Designing an antibody Fv against an HNH endonuclease

The target is an HNH endonuclease from Aurantimonadaceae: MARKNRDESWLADEEAERAPPEPCWLCGRPLGKTVDRFHPIPKSRGGKDTVPVHPICRETIDANFTASELVRHAESGTPLTDNETVARFVKWVSGKPADFHSATKTGR

The starting Fv, with heavy (HC) and light (LC) chains each numbered sequentially, is: VH: EVQLVQSGAEVKKPGSSVKVSCKASGGSFKVYGISWVRQAPGQGLEWMGGIIPYNGKTNYAQKFQGRVTITADESTSTAYMELSSLRSEDTAVYYCARSGNFYSNREFTSWGQGTLVTVSS VL: NFMLTQPHSVSESPGKTVTISCTRSSGSIDSEYLYWYQQRPGSAPTTVIYRGSIRPSGVPDRFSGSIDSSSNSASLTISGLKTEDEADYYCQSYDSSTKTVVFGGGTKLTVL

In silico complex, binder last:
């Protein structure tokens, strides 16, 4: 049942155990126990679609793209890894476990 | 799991056209690329082209430029591939495939079941 | 643009290890990601290796991918071969200059 209705969308997220065995939309690694839903076209720009990402990947996207930049990538059909910082991040996490998070955040 | 379900097998005469559909379910449609890949009997995989449904932009392999048209209907989550001026060498299984992690048709994580198109007189 | 060249066939016994090569004819193999697909007879392809080395969910850890920049090639290695591994295997990359997908010619793996 792929449809969403207004009451179901966040309930479907609570059913993370049913989440499709898709890879993370950013890094391509298998998804783990914790999965964020990311809007590739921001809600503020009319985006309704969500894709699964690791929390660390979501944080990386949020840190490196404005809403306008995300729309530009969507309109041009270009991957977010064209950004060099994001490309380096994706390479760096490629060997990490699915639930890897920078819990070692050191503040600086 | 994303599922791609294609239309049924077709038998066509040389010179005609075929249009194959690919309905996606189980995930967002317009933020992933959809490509078409064919495989002649006993042969390898051959990329034909792809579309990004969000903006409708297409790219085609040079070999098919002018004969193939790929479209997408966001409201039905369905992509289409139309191949015109069919010849016997167009006899193949036609697959749709979806990207998994980018706005582009650079890699594929989900594949349709394939549609056999037979071109014979 | 470039070609990806694979051996036409390889064979090996159950329990052994096989390596399937994929050599890029021009330009660096490192310029774009490399992918591997398995196709069992009568079935659609499935992805077994992303980005040179990442295994999708459900792919056994006996499948591994690697890149050798010095020979401009990629390899798919399957250890502990099982009869169910008998399939055609395709490598694939992307040509950013033409915005096209490039498949290798495919390799038939026979498990004797």
């Amino acid at each position: 049942m792929a449809r969403k209705n207004r009451d179901e969308s966040w309930l479907a997220d609570e059913e993370a155990e049913r989440a499709p065995p898709e890879p993370c939309w950013l890094c391509g690694r298998p998804l783990g126990k914790t999965v964020d839903r990311f809007h590739p076209i921001p809600k503020s720009r009319g985006g309704k679609d969500t894709v699964p990402v690791h929390p660390i990947c979501r944080e990386t996207i949020d840190a490196n793209f404005t809403a306008s930049e995300l729309v530009r990538h969507a309109e041009s059909g270009t991957p977010l890894t064209d950004n060099e910082t994001v490309a380096r991040f994706v390479k760096w996490v490629s060997g990490k476990p699915a639930d890897f998070h920078s819990a070692t955040k050191t503040g600086r | 799991e994303v599922q791609l379900v294609q239309s049924g097998a077709e038998v066509k005469k040389p010179g005609s056209s075929v249009k194959v559909s690919c309905k996606a379910s189980g995930g967002s449609f317009k933020v992933y690329g959809i490509s078409w890949v064919r495989q002649a009997p006993g042969q390898g995989l051959e990329w034909m082209g792809g579309i990004i449904p969000y903006n409708g932009k297409t790219n085609y392999a040079q070999k098919f430029q002018g004969r193939v048209t790929i479209t997408a209907d966001e409201s039905t989550s369905t992509a289409y591939m139309e191949l015109s001026s069919l010849r016997s060498e167009d006899t193949a299984v036609y697959y749709c495939a979806r990207s998994g992690n980018f706005y582009s048709n650079r890699e594929f994580t989900s594949w349709g079941q394939g549609t056999l198109v037979t071109v014979s007189s | 643009n470039f070609m990806l060249t694979q051996p036409h066939s390889v064979s090996e016994s159950p329990g052994k290890t096989v390596t399937i090569s994929c050599t890029r004819s021009s330009g660096s193999i490192d310029s774009e990601y490399l992918y591997w697909y398995q196709q069992r007879p009568g079935s659609a392809p499935t992805t077994v290796i992303y980005r040179g080395s990442i295994r999708p969910s459900g792919v056994p850890d006996r499948f591994s991918g690697s890149i050798d920049s010095s020979s401009n090639s990629a390899s798919l290695t399957i250890s502990g071969l099982k009869t169910e591994d008998e399939a055609d295997y395709y490598c694939q990359s992307y040509d950013s200059s033409t915005k096209t997908v490039v498949f290798g010619g495919g390799t038939k793996l026979t498990v004797l």

All structures and binding outcomes here are predicted, not measured.

The first trial makes HC Tyr54Ile in CDR-H2, where the tyrosine rests against target Ile41 and Ala74. The swap is expected to leave affinity about the same. Isoleucine reaches both residues, which suggests that a smaller hydrophobic side chain suffices. The starting design remains the template, the best design so far, on which each trial builds.

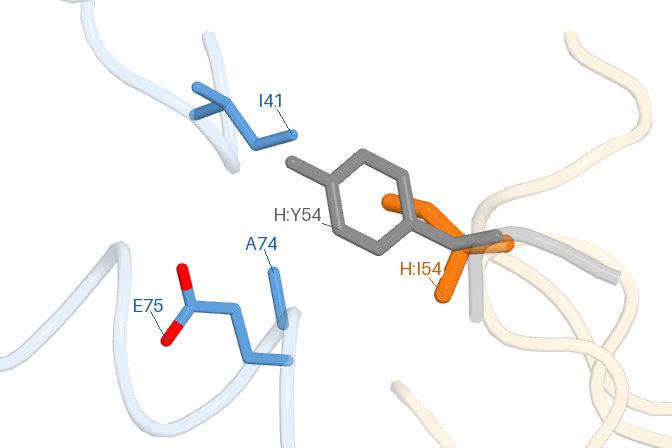
HC Tyr54Ile, with the old side chain in gray, the new in orange, and target Ile41, Ala74 and Glu75 in blue. The close-ups each come from a single predicted structure, whose polar contacts are dashed; only those that persist from model to model count as bonds in the text.

HC Asn101Val replaces a CDR-H3 asparagine lying against target Trp25. Predicted affinity, with the template as reference, increases. Valine keeps that contact, while HC Phe102 gains a backbone hydrogen bond to target Trp25 and contact with target Leu26. A nonpolar side chain probably suits the indole ring better than an amide does. The swap enters the template.

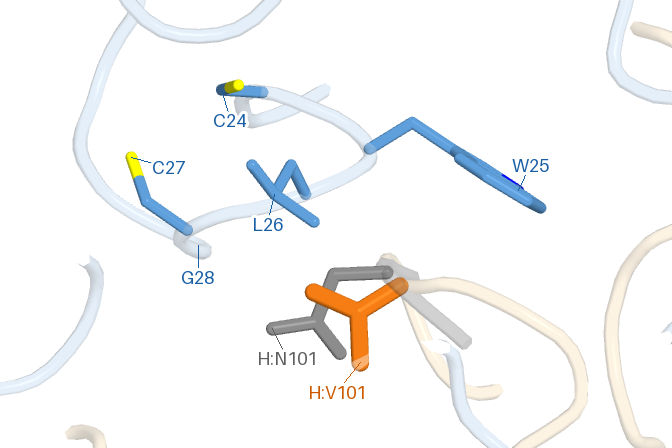
HC Asn101Val beside target Cys24 through Gly28, including Trp25.

HC Ser28Arg alters a CDR-H1 serine that hydrogen-bonds to target Asp49 and the backbone of target Thr50. With this swap, the modelled complex seems more loosely bound. Arginine only grazes that threonine, and HC Lys30 loses its salt bridge to target Asp49. Despite the nearby negative charge, a short hydroxyl side chain apparently fits better, and serine stays.

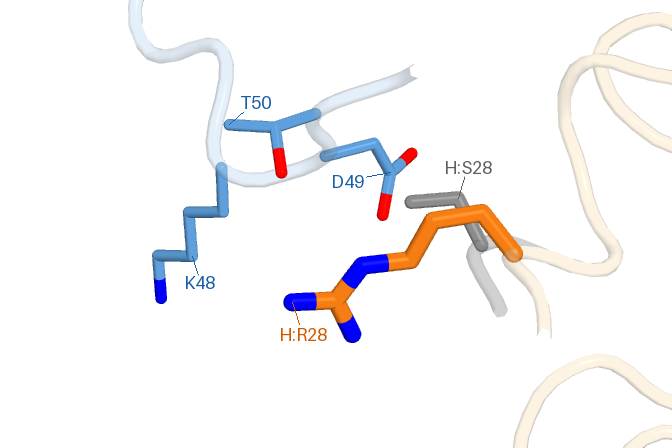
HC Ser28Arg beside target Lys48, Asp49 and Thr50.

HC Gly100Arg + HC Phe102Pro changes CDR-H3. The glycine skims target Pro23, Cys24 and Trp25; the phenylalanine bonds backbone to backbone with target Trp25 and contacts target Trp25, Leu26, Pro79 and Thr81. Owing to the pair, the complex is predicted to weaken greatly. No reliable pose emerges. Arginine may crowd the site, and proline lacks a backbone NH to donate, but their effects cannot be separated.

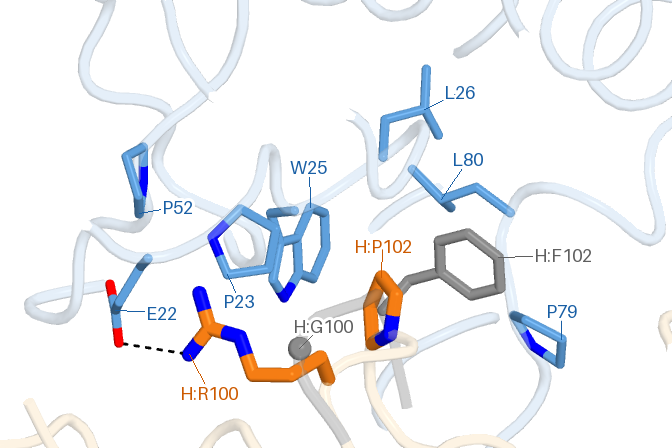
HC Gly100Arg + HC Phe102Pro among target Pro23, Trp25, Leu26 and Pro79.

HC Arg98Thr + HC Phe102Tyr varies the same phenylalanine along with a CDR-H3 arginine that forms a salt bridge to target Glu22. The pair is expected to lower affinity sharply. Threonine finds no stable partner, whereas tyrosine keeps the phenylalanine's contacts except target Thr81. The lost salt bridge is a plausible cause, though the added hydroxyl may also contribute.

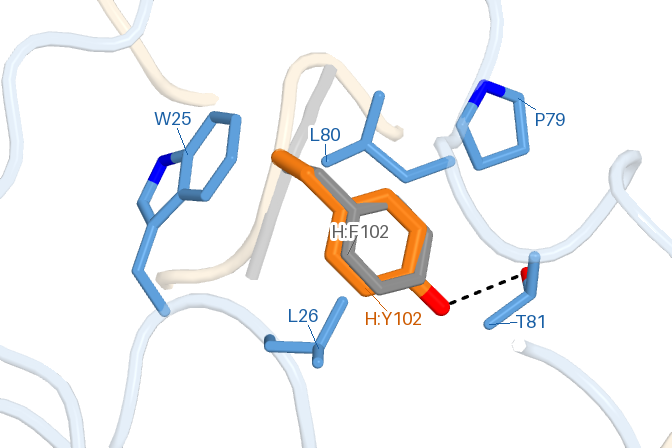
HC Phe102Tyr beside target Trp25, Leu26, Pro79 and Thr81.

HC Lys57Gln + HC Gly100Arg replaces a CDR-H2 lysine, hydrogen-bonded to the backbone of target Ser76, and again the glycine near target Cys24. Computed affinity falls far below the template's. The binder cannot be placed with confidence. Since both trials containing HC Arg100 end this way, suspicion falls on its bulk or charge, although neither isolates it.

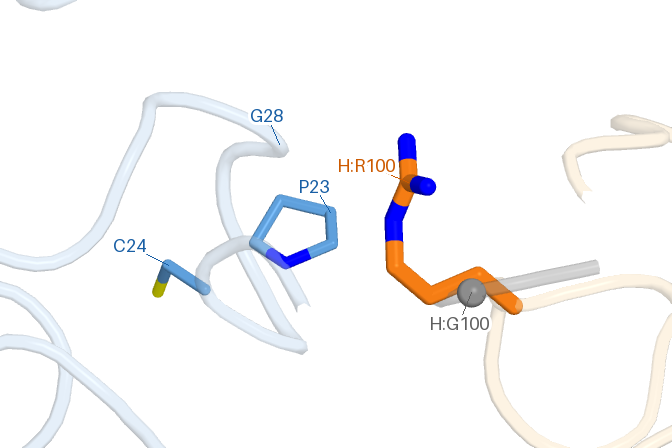
HC Gly100Arg beside target Pro23, Cys24 and Gly28.

HC Val31Phe + HC Tyr54Ile changes a CDR-H1 valine touching target Pro40 and Asp49, and the tyrosine now touching target Ile41, Ala74 and Glu75. With these swaps, the modelled complex seems more tightly bound. Phenylalanine additionally reaches target Trp25, Ile41 and Val51, and its backbone hydrogen-bonds to that tryptophan. Because HC Tyr54Ile alone is neutral in the starting design, the gain probably comes from the ring filling this hydrophobic patch. Both swaps join the template.

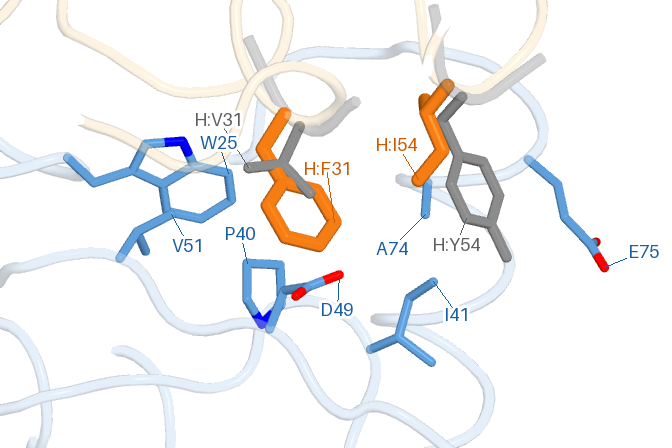
HC Val31Phe + HC Tyr54Ile among target Trp25, Pro40, Ile41, Val51 and Ala74.

HC Phe102Asn + HC Tyr103Asp replaces neighboring CDR-H3 rings. The phenylalanine covers target Trp25, Leu26 and Pro79 through Thr81; the tyrosine covers target Trp25, His73, Ala74, Gly77 and Thr78. Owing to the pair, the predicted complex weakens. Asparagine hydrogen-bonds to the backbones of target Trp25 and Leu80, but aspartate merely brushes target Pro79. The polar bonds seem not to repay the lost aromatic packing, and both rings stay.

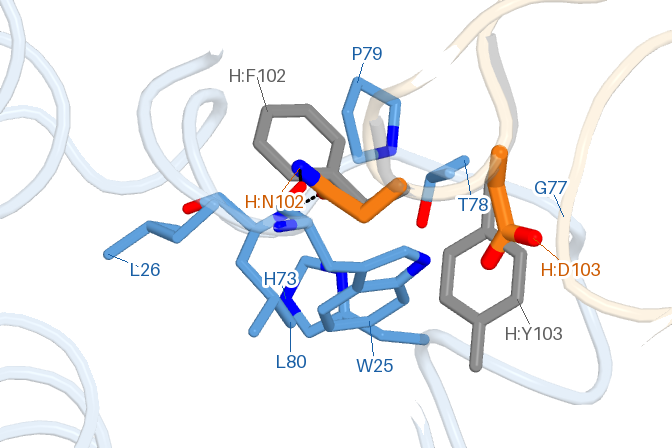
HC Phe102Asn + HC Tyr103Asp among target Trp25, His73, Pro79 and Leu80.

HC Pro53Ile + HC Arg106Tyr changes a CDR-H2 proline with no lasting target contact and a CDR-H3 arginine at the edge of target Pro79. The pair is expected to raise affinity. Neither new residue engages the target more than its predecessor, so direct contacts do not explain the gain. Among changes elsewhere, LC Arg51 regains a hydrogen bond to the backbone of target Leu26, hinting at an indirect effect. Both swaps are carried forward.

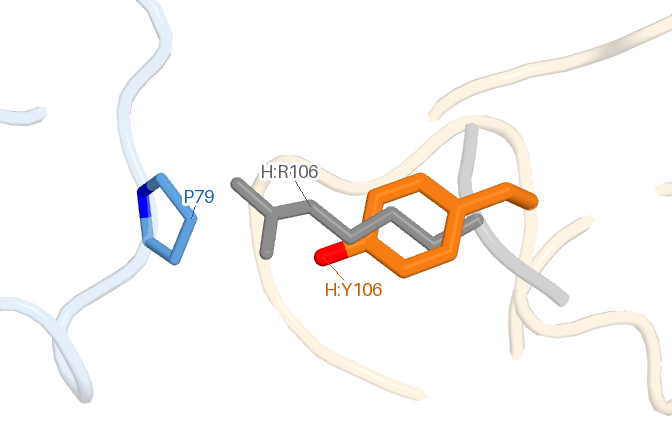
HC Arg106Tyr near target Pro79, with the earlier binder superposed.

HC Tyr103Thr removes only the ring spanning target Trp25, His73, Ala74, Gly77 and Thr78. Predicted affinity, relative to the template, decreases steeply. Threonine touches just target Trp25 and Leu26, and the binder moves, separating HC Lys30 from target Asp49. The large ring probably helps fix the binder's orientation.

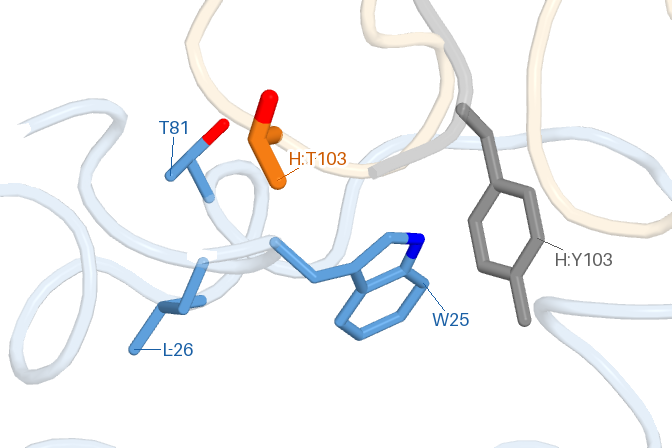
HC Tyr103Thr near target Trp25, Leu26 and Thr81, with the earlier binder superposed.

HC Gly100Met + LC Arg51Tyr changes the glycine near target Trp25 and a CDR-L2 arginine that hydrogen-bonds to the backbones of target Leu26 and Cys27. With these swaps, the modelled complex seems far more loosely bound. In a displaced pose, methionine meets target Trp25, while tyrosine bonds to target Cys27 and touches target Ser94 but misses the bond to target Leu26. Either swap could be responsible.

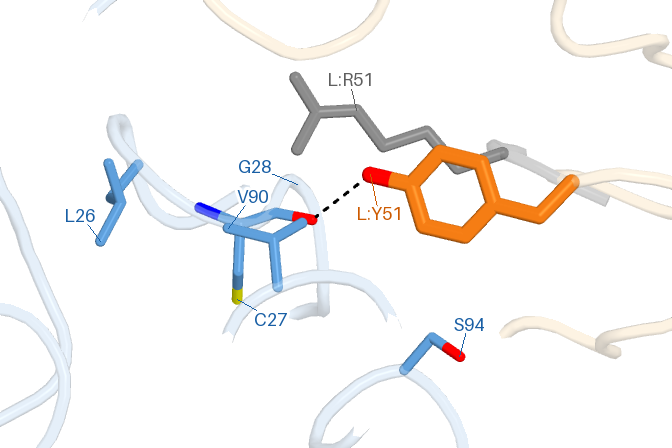
LC Arg51Tyr beside target Leu26, Cys27 and Ser94.

HC Ile52Gln + LC Arg51Tyr replaces the same arginine and a CDR-H2 isoleucine resting on target Gly77. Owing to the pair, the complex is predicted to weaken severely. Glutamine scarcely reaches target Ser76 and Gly77, tyrosine again bonds only to target Cys27, and the binder shifts. The shared loss of arginine is a likely contributor, though not isolated here.

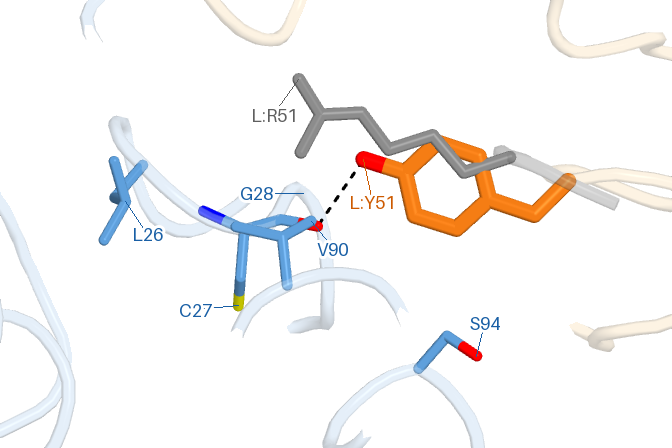
LC Arg51Tyr with target Leu26, Cys27, Gly28 and Val90.

LC Arg51Leu alone replaces the arginine bonded to target Leu26 and Cys27. The swap is expected to lower affinity greatly. Leucine leans on target Ser94, the bonds vanish, and the pose changes. This position therefore matters by itself, probably because the long arginine donates hydrogen bonds to adjacent backbone carbonyls, which leucine cannot do and tyrosine does only partly.

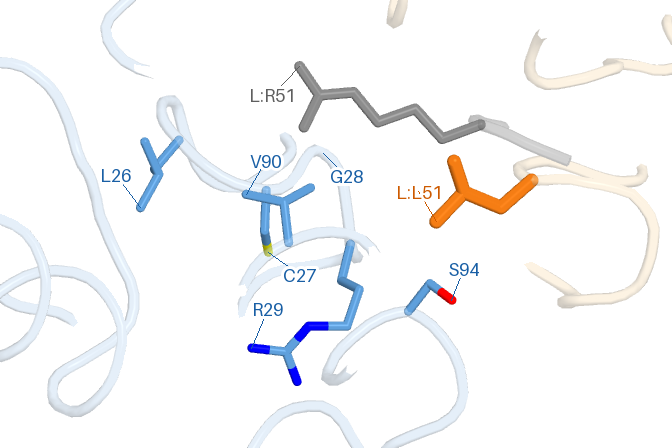
LC Arg51Leu beside target Leu26, Cys27, Arg29 and Ser94.

LC Tyr33Gln + LC Arg51Gly changes that arginine and a CDR-L1 tyrosine lightly touching target Val90 and Lys91. Computed affinity drops far below the template's. Neither new residue holds a target contact, and the binder again moves. Losing the arginine could account for this, leaving the glutamine's effect unknown.

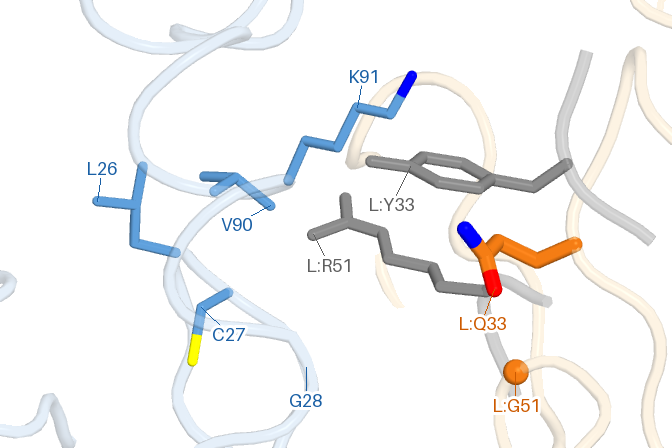
LC Tyr33Gln + LC Arg51Gly near target Leu26, Cys27, Val90 and Lys91.

The best design, predicted to bind far better than the start, carries HC Val31Phe + HC Pro53Ile + HC Tyr54Ile + HC Asn101Val + HC Arg106Tyr: VH: EVQLVQSGAEVKKPGSSVKVSCKASGGSFKFYGISWVRQAPGQGLEWMGGIIIINGKTNYAQKFQGRVTITADESTSTAYMELSSLRSEDTAVYYCARSGVFYSNYEFTSWGQGTLVTVSS VL: NFMLTQPHSVSESPGKTVTISCTRSSGSIDSEYLYWYQQRPGSAPTTVIYRGSIRPSGVPDRFSGSIDSSSNSASLTISGLKTEDEADYYCQSYDSSTKTVVFGGGTKLTVL

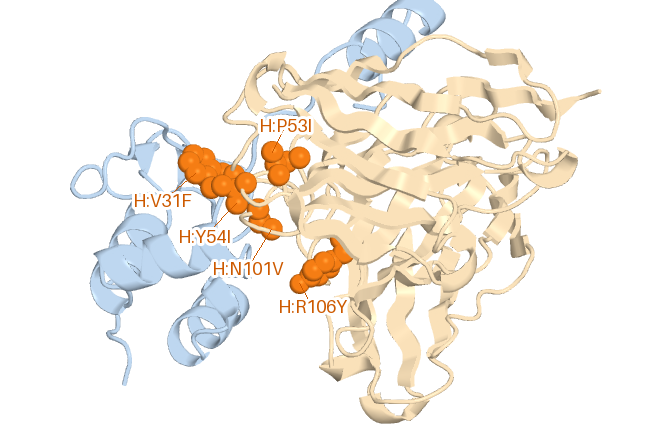
The whole final complex, with the target pale blue, the binder pale orange and the swapped side chains as orange spheres.

The predictions favor a binder that surrounds target Trp25 with hydrophobic side chains: valine at HC 101 and aromatic rings at HC 31, 32, 102 and 103. Polar anchors flank this core. The best supported are LC Arg51, on the backbone of target Leu26 and Cys27, and the small HC Ser28 beside target Thr50. The favored design also keeps salt bridges from HC Arg98 to target Glu22 and from HC Lys30 to target Asp49. HC 54 accepts tyrosine or isoleucine, while HC Ile53 and HC Tyr106 are supported only as a pair.

The predictions disfavor replacing LC Arg51, putting a small polar residue at HC 103, or placing arginine at HC 28. Bulk at HC 100 and loss of HC Arg98 also look best avoided, although that evidence comes only from paired swaps.